The target is a STAS domain-containing protein from Chelatococcus.

Target sequence: MTGLSLTETTPDATILDVDLSGVEMTRLSALYLAINTAKDVLAVHCATSSGAVEDLLGFEVERLSFMLAAVQEEATHRLPNDLTERRARADIIARWGLECGQWRWVADGVKAANAA

Starting minibinder sequence: MSRFEEAEVQFRILIKLLMLKEPLSDPMRELVAEYAEKYEELKENSPDDDDKFDKIISDFKDKVAEVLASQ

Modelled complex:
Amino acid sequence: MTGLSLTETTPDATILDVDLSGVEMTRLSALYLAINTAKDVLAVHCATSSGAVEDLLGFEVERLSFMLAAVQEEATHRLPNDLTERRARADIIARWGLECGQWRWVADGVKAANAA
Amino acid sequence: MSRFEEAEVQFRILIKLLMLKEPLSDPMRELVAEYAEKYEELKENSPDDDDKFDKIISDFKDKVAEVLASQ
């Protein structure tokens, strides 16, 4: 049983109360990086903690992981409209491949980001 | 943890560090794509060859250093 959700009032709702469908692709990419960075920092501290501190940090790492999945899913759901959006989406795909250990996604995303 | 799993962790961490705040430079993008494919190919063809996994990581680190030094 996971601990507290992001909000106590919406346990079976979406992981995020924020509507990502209106967020521009480059902002989704920036958001992904910010959340991923925060998650990685907390994960390092979680790994060196114990007891209640470890439990709290582990809860936050899990919550941020759900947020990453939601951002990645939104970015993948859309068709990019121009080169800037294609590069931003490819960057999210590459980073998500790193999280999932899917090295073909990493290579594909990085190559797509290089495309002119 | 197996040797290729240890290599995968190292590989992931290094690439994450390279991608931290800014998009990869074009030479670095080519290098990362090349080694992601090499790593996947090695997993498929020689999953038990610990020496090859050690070598691929060592080679990647050397190449990363070369790209960074070229500014």

Every structure and every effect on binding described here is predicted by computation, not measured.

Q: What happens when the starting binder, our first parent, changes glutamate 8 to glutamine, arginine 12 to tyrosine, lysine 21 to methionine and arginine 29 to histidine?

A: The variant ranks far lower and is dropped. In the parent, Glu8 hydrogen-bonds to target Trp103, Arg12 to the backbone of target Leu98, and Arg29 to target Asn114, while Lys21 has no steady partner. The variant cannot be placed reliably on the target. Disturbing three hydrogen bonds at once may be why, but no single edit can be blamed.

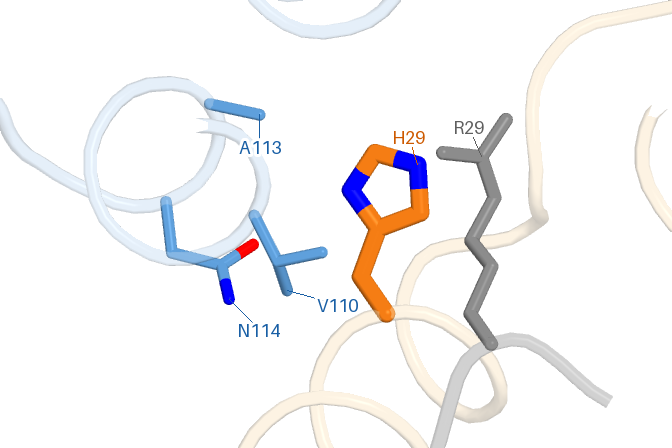
Arginine 29 to histidine near target Val110, Ala113 and Asn114, with the old side chain gray, the new one orange and target residues blue. Throughout, dashed lines are the polar contacts of just the one model drawn; the text goes by what most predictions agree on, which may be fewer bonds.

Q: What about alanine 36 to serine with glutamate 40 to glutamine?

A: Predicted affinity increases greatly, and this variant becomes the parent. Both positions lie on the binder's second helix. Ser36 keeps alanine's contacts with target Val106 and Ala107 and adds Trp103. Gln40 still lies against target Arg104, but now also touches Trp103 and hydrogen-bonds to its backbone. Binder Val32 picks up target Val110 as well. A closer fit around the tryptophan probably helps, though the two edits cannot be separated.

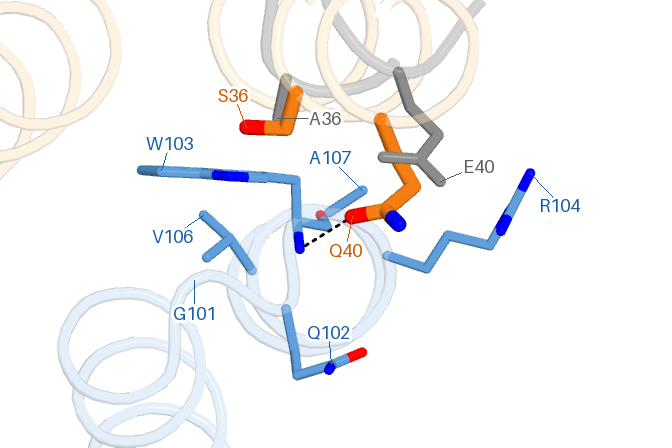
Alanine 36 to serine and glutamate 40 to glutamine, with target Trp103, Arg104, Val106 and Ala107.

Q: How does the binder respond to glutamate 8 to asparagine, isoleucine 15 to valine, tyrosine 39 to methionine and glutamate 44 to alanine?

A: The set is predicted to be very harmful, so the parent stays. Its Glu8 and Tyr39 touch target Trp103, Ile15 meets target Leu98, and Glu44 forms a salt bridge with target Arg104. Every replacement is smaller and might fall short of its partner, but the variant's placement is too uncertain to tell.

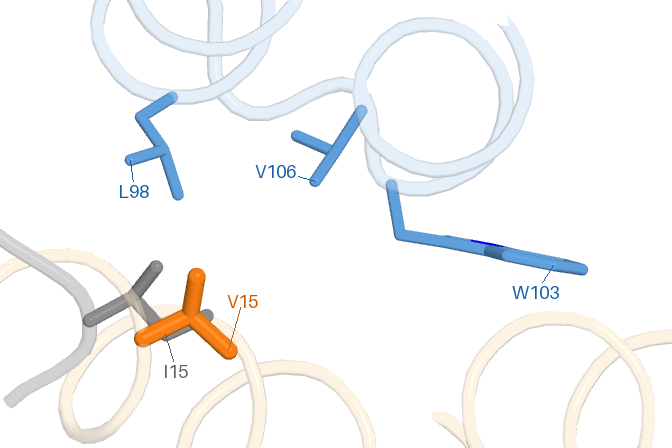
Isoleucine 15 to valine, beside target Leu98, Trp103 and Val106.

Q: And glutamate 8 to aspartate with tyrosine 39 to leucine?

A: This pair ranks far lower and is discarded. Both original residues contact target Trp103, one from each helix, and without them no dependable bound arrangement emerges. Aspartate keeps the charge but shortens the reach, so it may miss the hydrogen bond to the tryptophan. Branched leucine may also fit poorly.

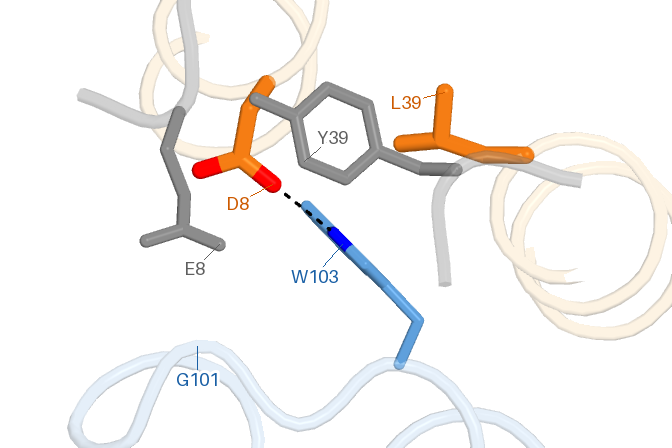
Glutamate 8 to aspartate and tyrosine 39 to leucine, with target Gly101 and Trp103.

Q: What comes of leucine 24 to phenylalanine and serine 36 to aspartate?

A: Predicted affinity decreases sharply, and neither edit is kept. The parent's Leu24 reaches from a loop to target Val110, while Ser36 sits among target Trp103, Val106 and Ala107. The variant has no trustworthy docked structure. Burying a charge among those nonpolar side chains would probably be costly, and the larger loop residue could contribute.

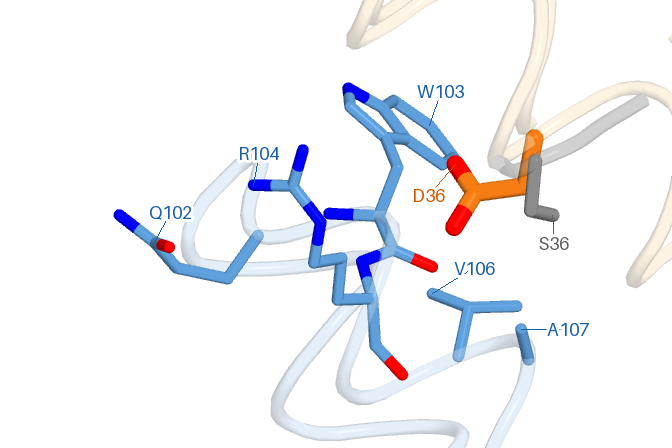
Serine 36 to aspartate near target Trp103, Val106 and Ala107, with the variant laid onto the parent's pose.

Q: How do aspartate 26 to serine and serine 36 to threonine fare?

A: They are predicted to be harmless, ranking about level with the parent, which stays. Binder position 26 only grazes target Asn114 either way. Thr36 retains target Trp103 and Val106 but loses Ala107, and binder Gln40 gives up its hydrogen bond to the Trp103 backbone. The site seems to have room for an extra methyl group, and that bond appears dispensable here.

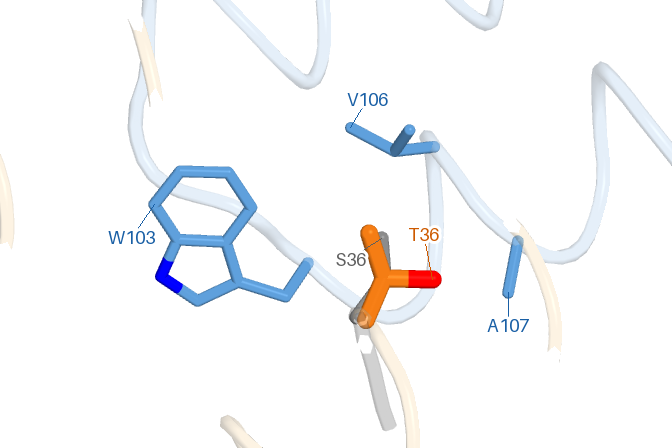
Serine 36 to threonine, among target Trp103, Val106 and Ala107.

Q: What is the effect of isoleucine 15 to methionine with serine 36 to phenylalanine?

A: The variant ranks far lower and is set aside. Where it would sit on the target is unclear. A phenyl ring plausibly overfills the space Ser36 occupies beside target Trp103, although methionine could also upset the contact Ile15 makes with target Leu98.

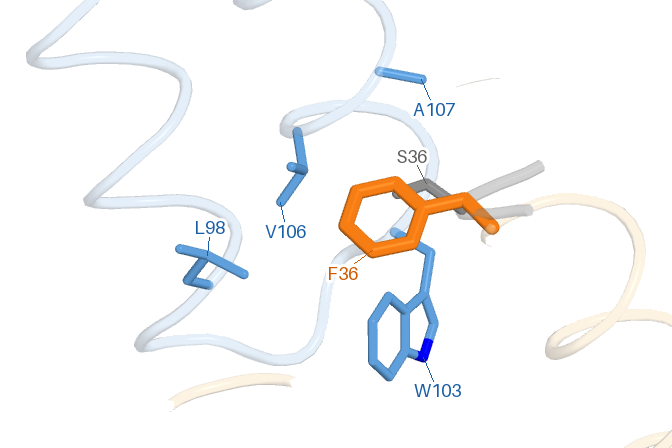
Serine 36 to phenylalanine, with target Leu98, Trp103, Val106 and Ala107.

Q: What follows from isoleucine 15 to valine and proline 23 to alanine?

A: Predicted affinity decreases, so the parent is retained. Val15 still touches target Leu98, loop position 23 has no steady contact before or after, and binder Arg12 even gains target Trp103. These contacts do not explain the decline. Thinner packing or a more flexible loop are possibilities.

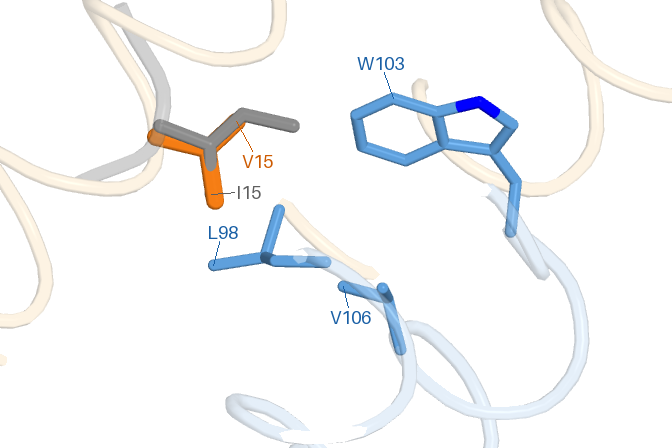
Isoleucine 15 to valine, shown with target Leu98, Trp103 and Val106.

Q: What about methionine 19 to tyrosine, valine 32 to isoleucine, alanine 33 to lysine and glutamine 40 to tyrosine?

A: Together they are predicted to be very harmful, and none is carried forward. In the parent, Met19 meets target Arg95, Val32 meets target Val110, Ala33 lies against target Ala107 and Lys111, and Gln40 against target Trp103 and Arg104. No convincing complex is found for the variant. Added bulk, or a positive charge beside Lys111, could be responsible.

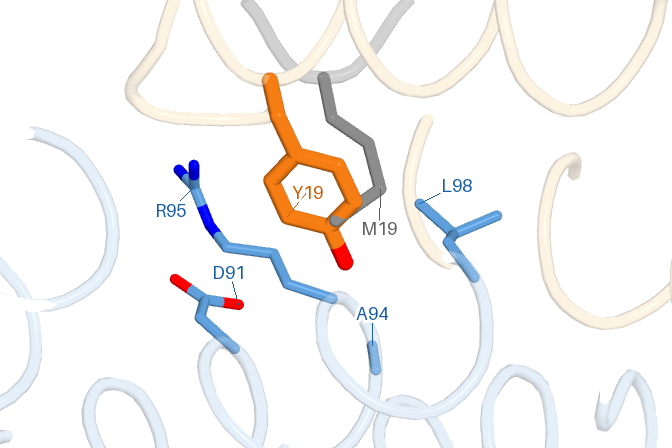
Methionine 19 to tyrosine, near target Asp91, Ala94, Arg95 and Leu98.

Q: How does the binder take alanine 33 to isoleucine with tyrosine 39 to methionine?

A: It ranks higher, giving a new parent. Ile33 keeps target Lys111 and trades Ala107 for Val110, which binder Val32 releases. Met39 preserves the contact with target Trp103, so a ring seems unnecessary there. Elsewhere, binder Gln40 gains a hydrogen bond to the backbone of target Arg104, and binder Glu22 pairs with target Arg95 while nearing the like-charged Asp91. Better nonpolar packing may underlie the gain, but neither edit is tested alone.

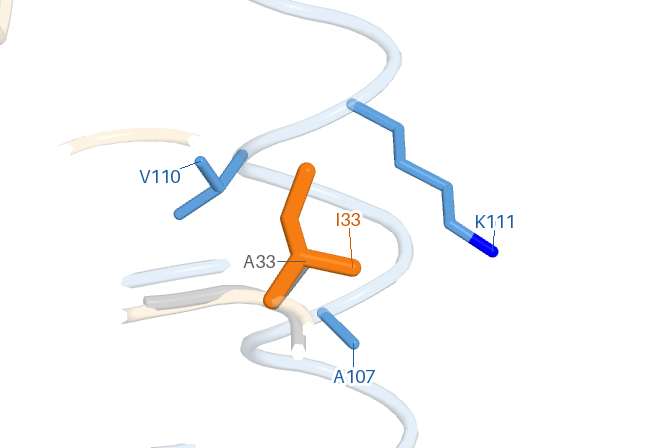
Alanine 33 to isoleucine, with target Ala107, Val110 and Lys111.

Q: What happens with arginine 12 to lysine, leucine 20 to aspartate, arginine 29 to alanine and glutamate 37 to leucine?

A: Predicted affinity increases, and all four edits enter the parent. Lys12 still touches target Leu98 but exchanges a hydrogen bond to its backbone for a salt bridge with target Glu99. Asp20 pairs with target Arg95, where leucine had no steady contact, and binder Glu22 leaves both Arg95 and Asp91. Ala29 keeps target Asn114 but loses Val110, while Leu37 keeps target Ala107 and forfeits the salt bridge to Lys111.

Binder Lys16 also gains a hydrogen bond to target Asn36, and binder Leu24 engages target Val110 and Asn114. Better charge matching along the first helix may outweigh the losses.

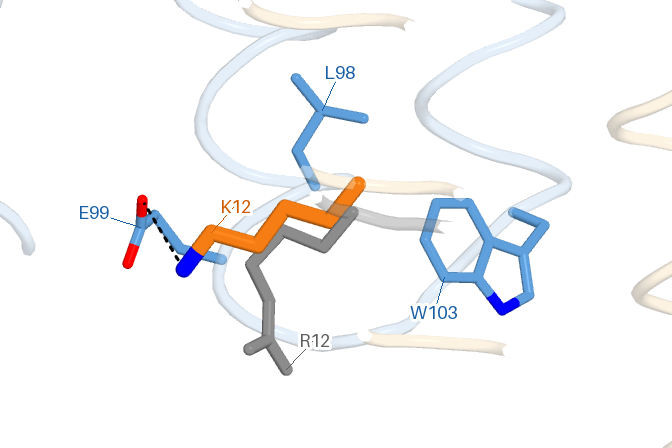
Arginine 12 to lysine, beside target Leu98, Glu99 and Trp103.

Q: And lysine 12 to histidine, isoleucine 33 to valine, serine 36 to aspartate and glutamine 40 to arginine?

A: This variant ranks far lower and is dropped. With no reliable placement, we can only reason from the parent. Histidine probably weakens the pairing with target Glu99, aspartate again brings charge into a largely nonpolar site, and arginine would face the positive Arg104 of the target.

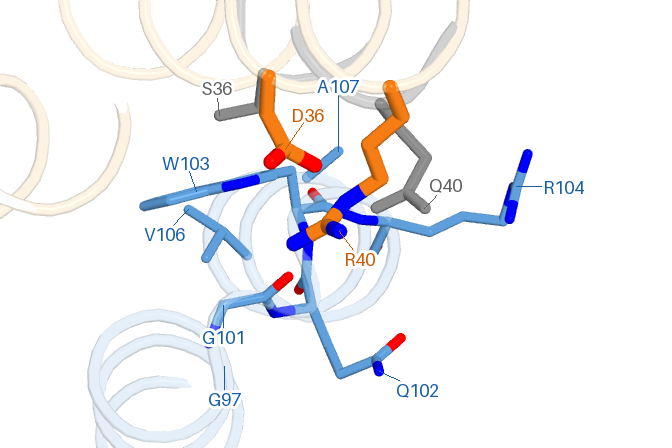
Glutamine 40 to arginine and serine 36 to aspartate near target Trp103, Arg104 and Val106, with the variant laid onto the parent's pose.

Q: What do leucine 24 to lysine and glutamine 40 to arginine do?

A: Predicted affinity decreases steeply, and the parent stands. Arg40 loses glutamine's hydrogen bonds to the backbone of target Trp103 and Arg104, and puts its charge close to Arg104. Lys24 loses leucine's packing against target Val110 and its backbone hydrogen bond to Asn114, merely brushing Asp91 and Asn114. Repulsion and a loosened loop probably both matter.

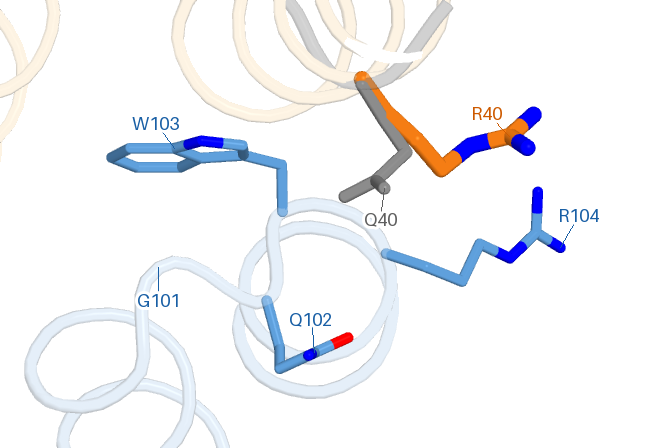
Glutamine 40 to arginine, with target Gly101, Gln102, Trp103 and Arg104.

Q: How about phenylalanine 11 to tyrosine with isoleucine 33 to valine?

A: Predicted affinity is essentially unchanged, and the edits are not adopted. Tyr11 rests against target Trp103 as phenylalanine does. Val33 touches target Ala107, Val110 and Lys111, just as Ile33 does in the current parent. Keeping an aromatic ring at one site and a similarly branched nonpolar side chain at the other appears sufficient.

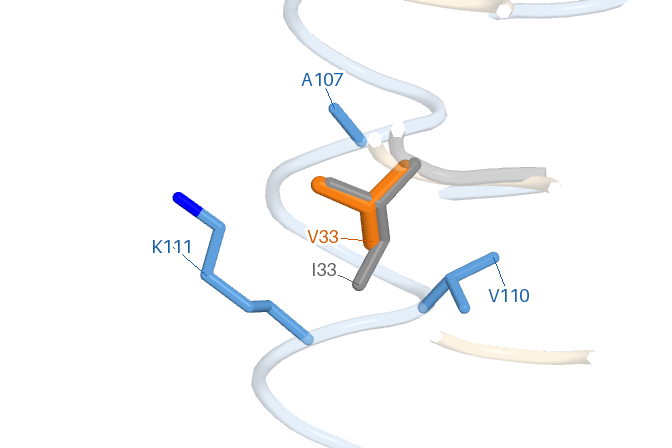
Isoleucine 33 to valine, near target Ala107, Val110 and Lys111.

Q: What results from isoleucine 33 to leucine and lysine 43 to aspartate?

A: The pair is predicted to be very harmful and is left behind. Leu33 retains only target Ala107, and Asp43 loses lysine's hydrogen bond to the backbone of target Gly101. On the other helix, binder Lys12 and Lys16 both lose their salt bridges to target Glu99. Different branching or the missing hydrogen-bond donor may shift how the whole binder sits.

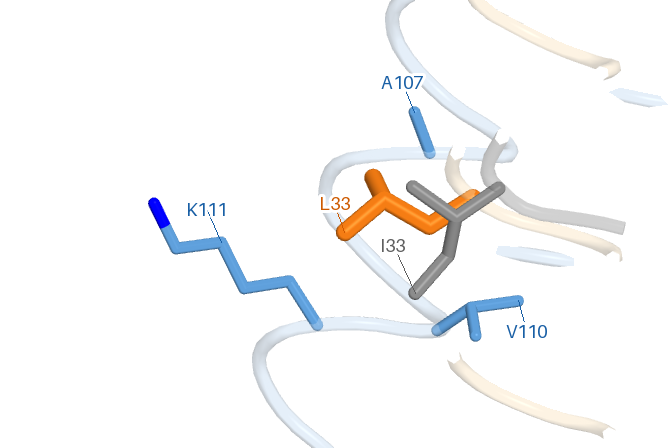
Isoleucine 33 to leucine, beside target Ala107, Val110 and Lys111.

Q: How do glutamate 8 to arginine and leucine 24 to aspartate fare?

A: The variant ranks lower, so the parent stays. Arg8 still touches target Trp103, but hydrogen-bonds to the backbone of target Leu98 instead. Asp24 keeps its backbone bond to target Asn114 but loses Val110, a nonpolar partner poorly suited to a charge. Binder Asp26 also loses its bond to Asn114. A new salt bridge from binder Lys12 to target Asp40 apparently does not compensate.

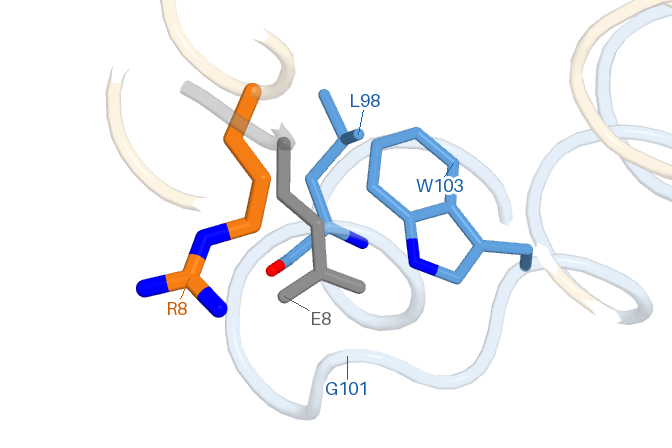
Glutamate 8 to arginine near target Leu98, Gly101 and Trp103, with the parent laid onto the variant's pose.

The best design overall carries Lys12, Asp20, Ala29, Ile33, Ser36, Leu37, Met39 and Gln40. It ranks far higher than the start, and its interface is predicted with confidence.

Final sequence: MSRFEEAEVQFKILIKLLMDKEPLSDPMAELVIEYSLKMQELKENSPDDDDKFDKIISDFKDKVAEVLASQ

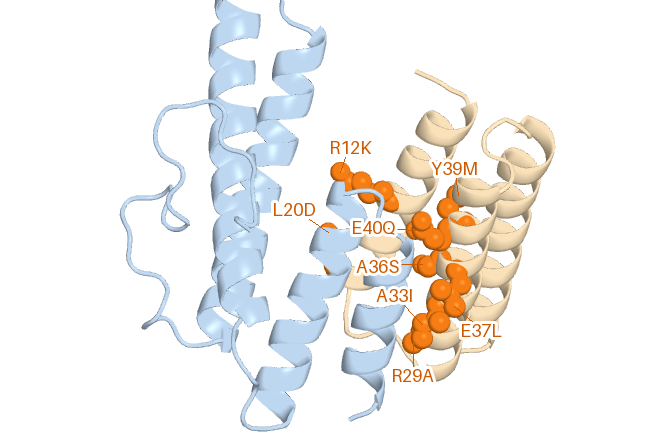
The whole final complex, with the target pale blue, the binder pale orange and side chains that differ from the start as orange spheres.

The predictions favor a binder that surrounds target Trp103 from both helices, though every lesson here comes from grouped edits. That means glutamate at binder position 8, an aromatic ring at 11, methionine or tyrosine at 39, a small neutral serine or threonine at 36, and glutamine at 40 to meet the target backbone.

Around that center, they favor well-fitted nonpolar side chains: Ile15 against target Leu98, and Leu24 with isoleucine or valine at 33 against target Val110. Polar partners complete the interface. Binder Lys12 and Lys16 face the target's acidic Glu99 and Asp40, binder Asp20 and Glu44 pair with target Arg95 and Arg104, and binder Lys43 donates a hydrogen bond to target Gly101.

Going by the lower-ranked variants, avoid aspartate or a bulky ring at 36, arginine at 40 and a charge at 24. Be wary of replacing Glu8 or Ile15, and of combining leucine at 33 with aspartate at 43.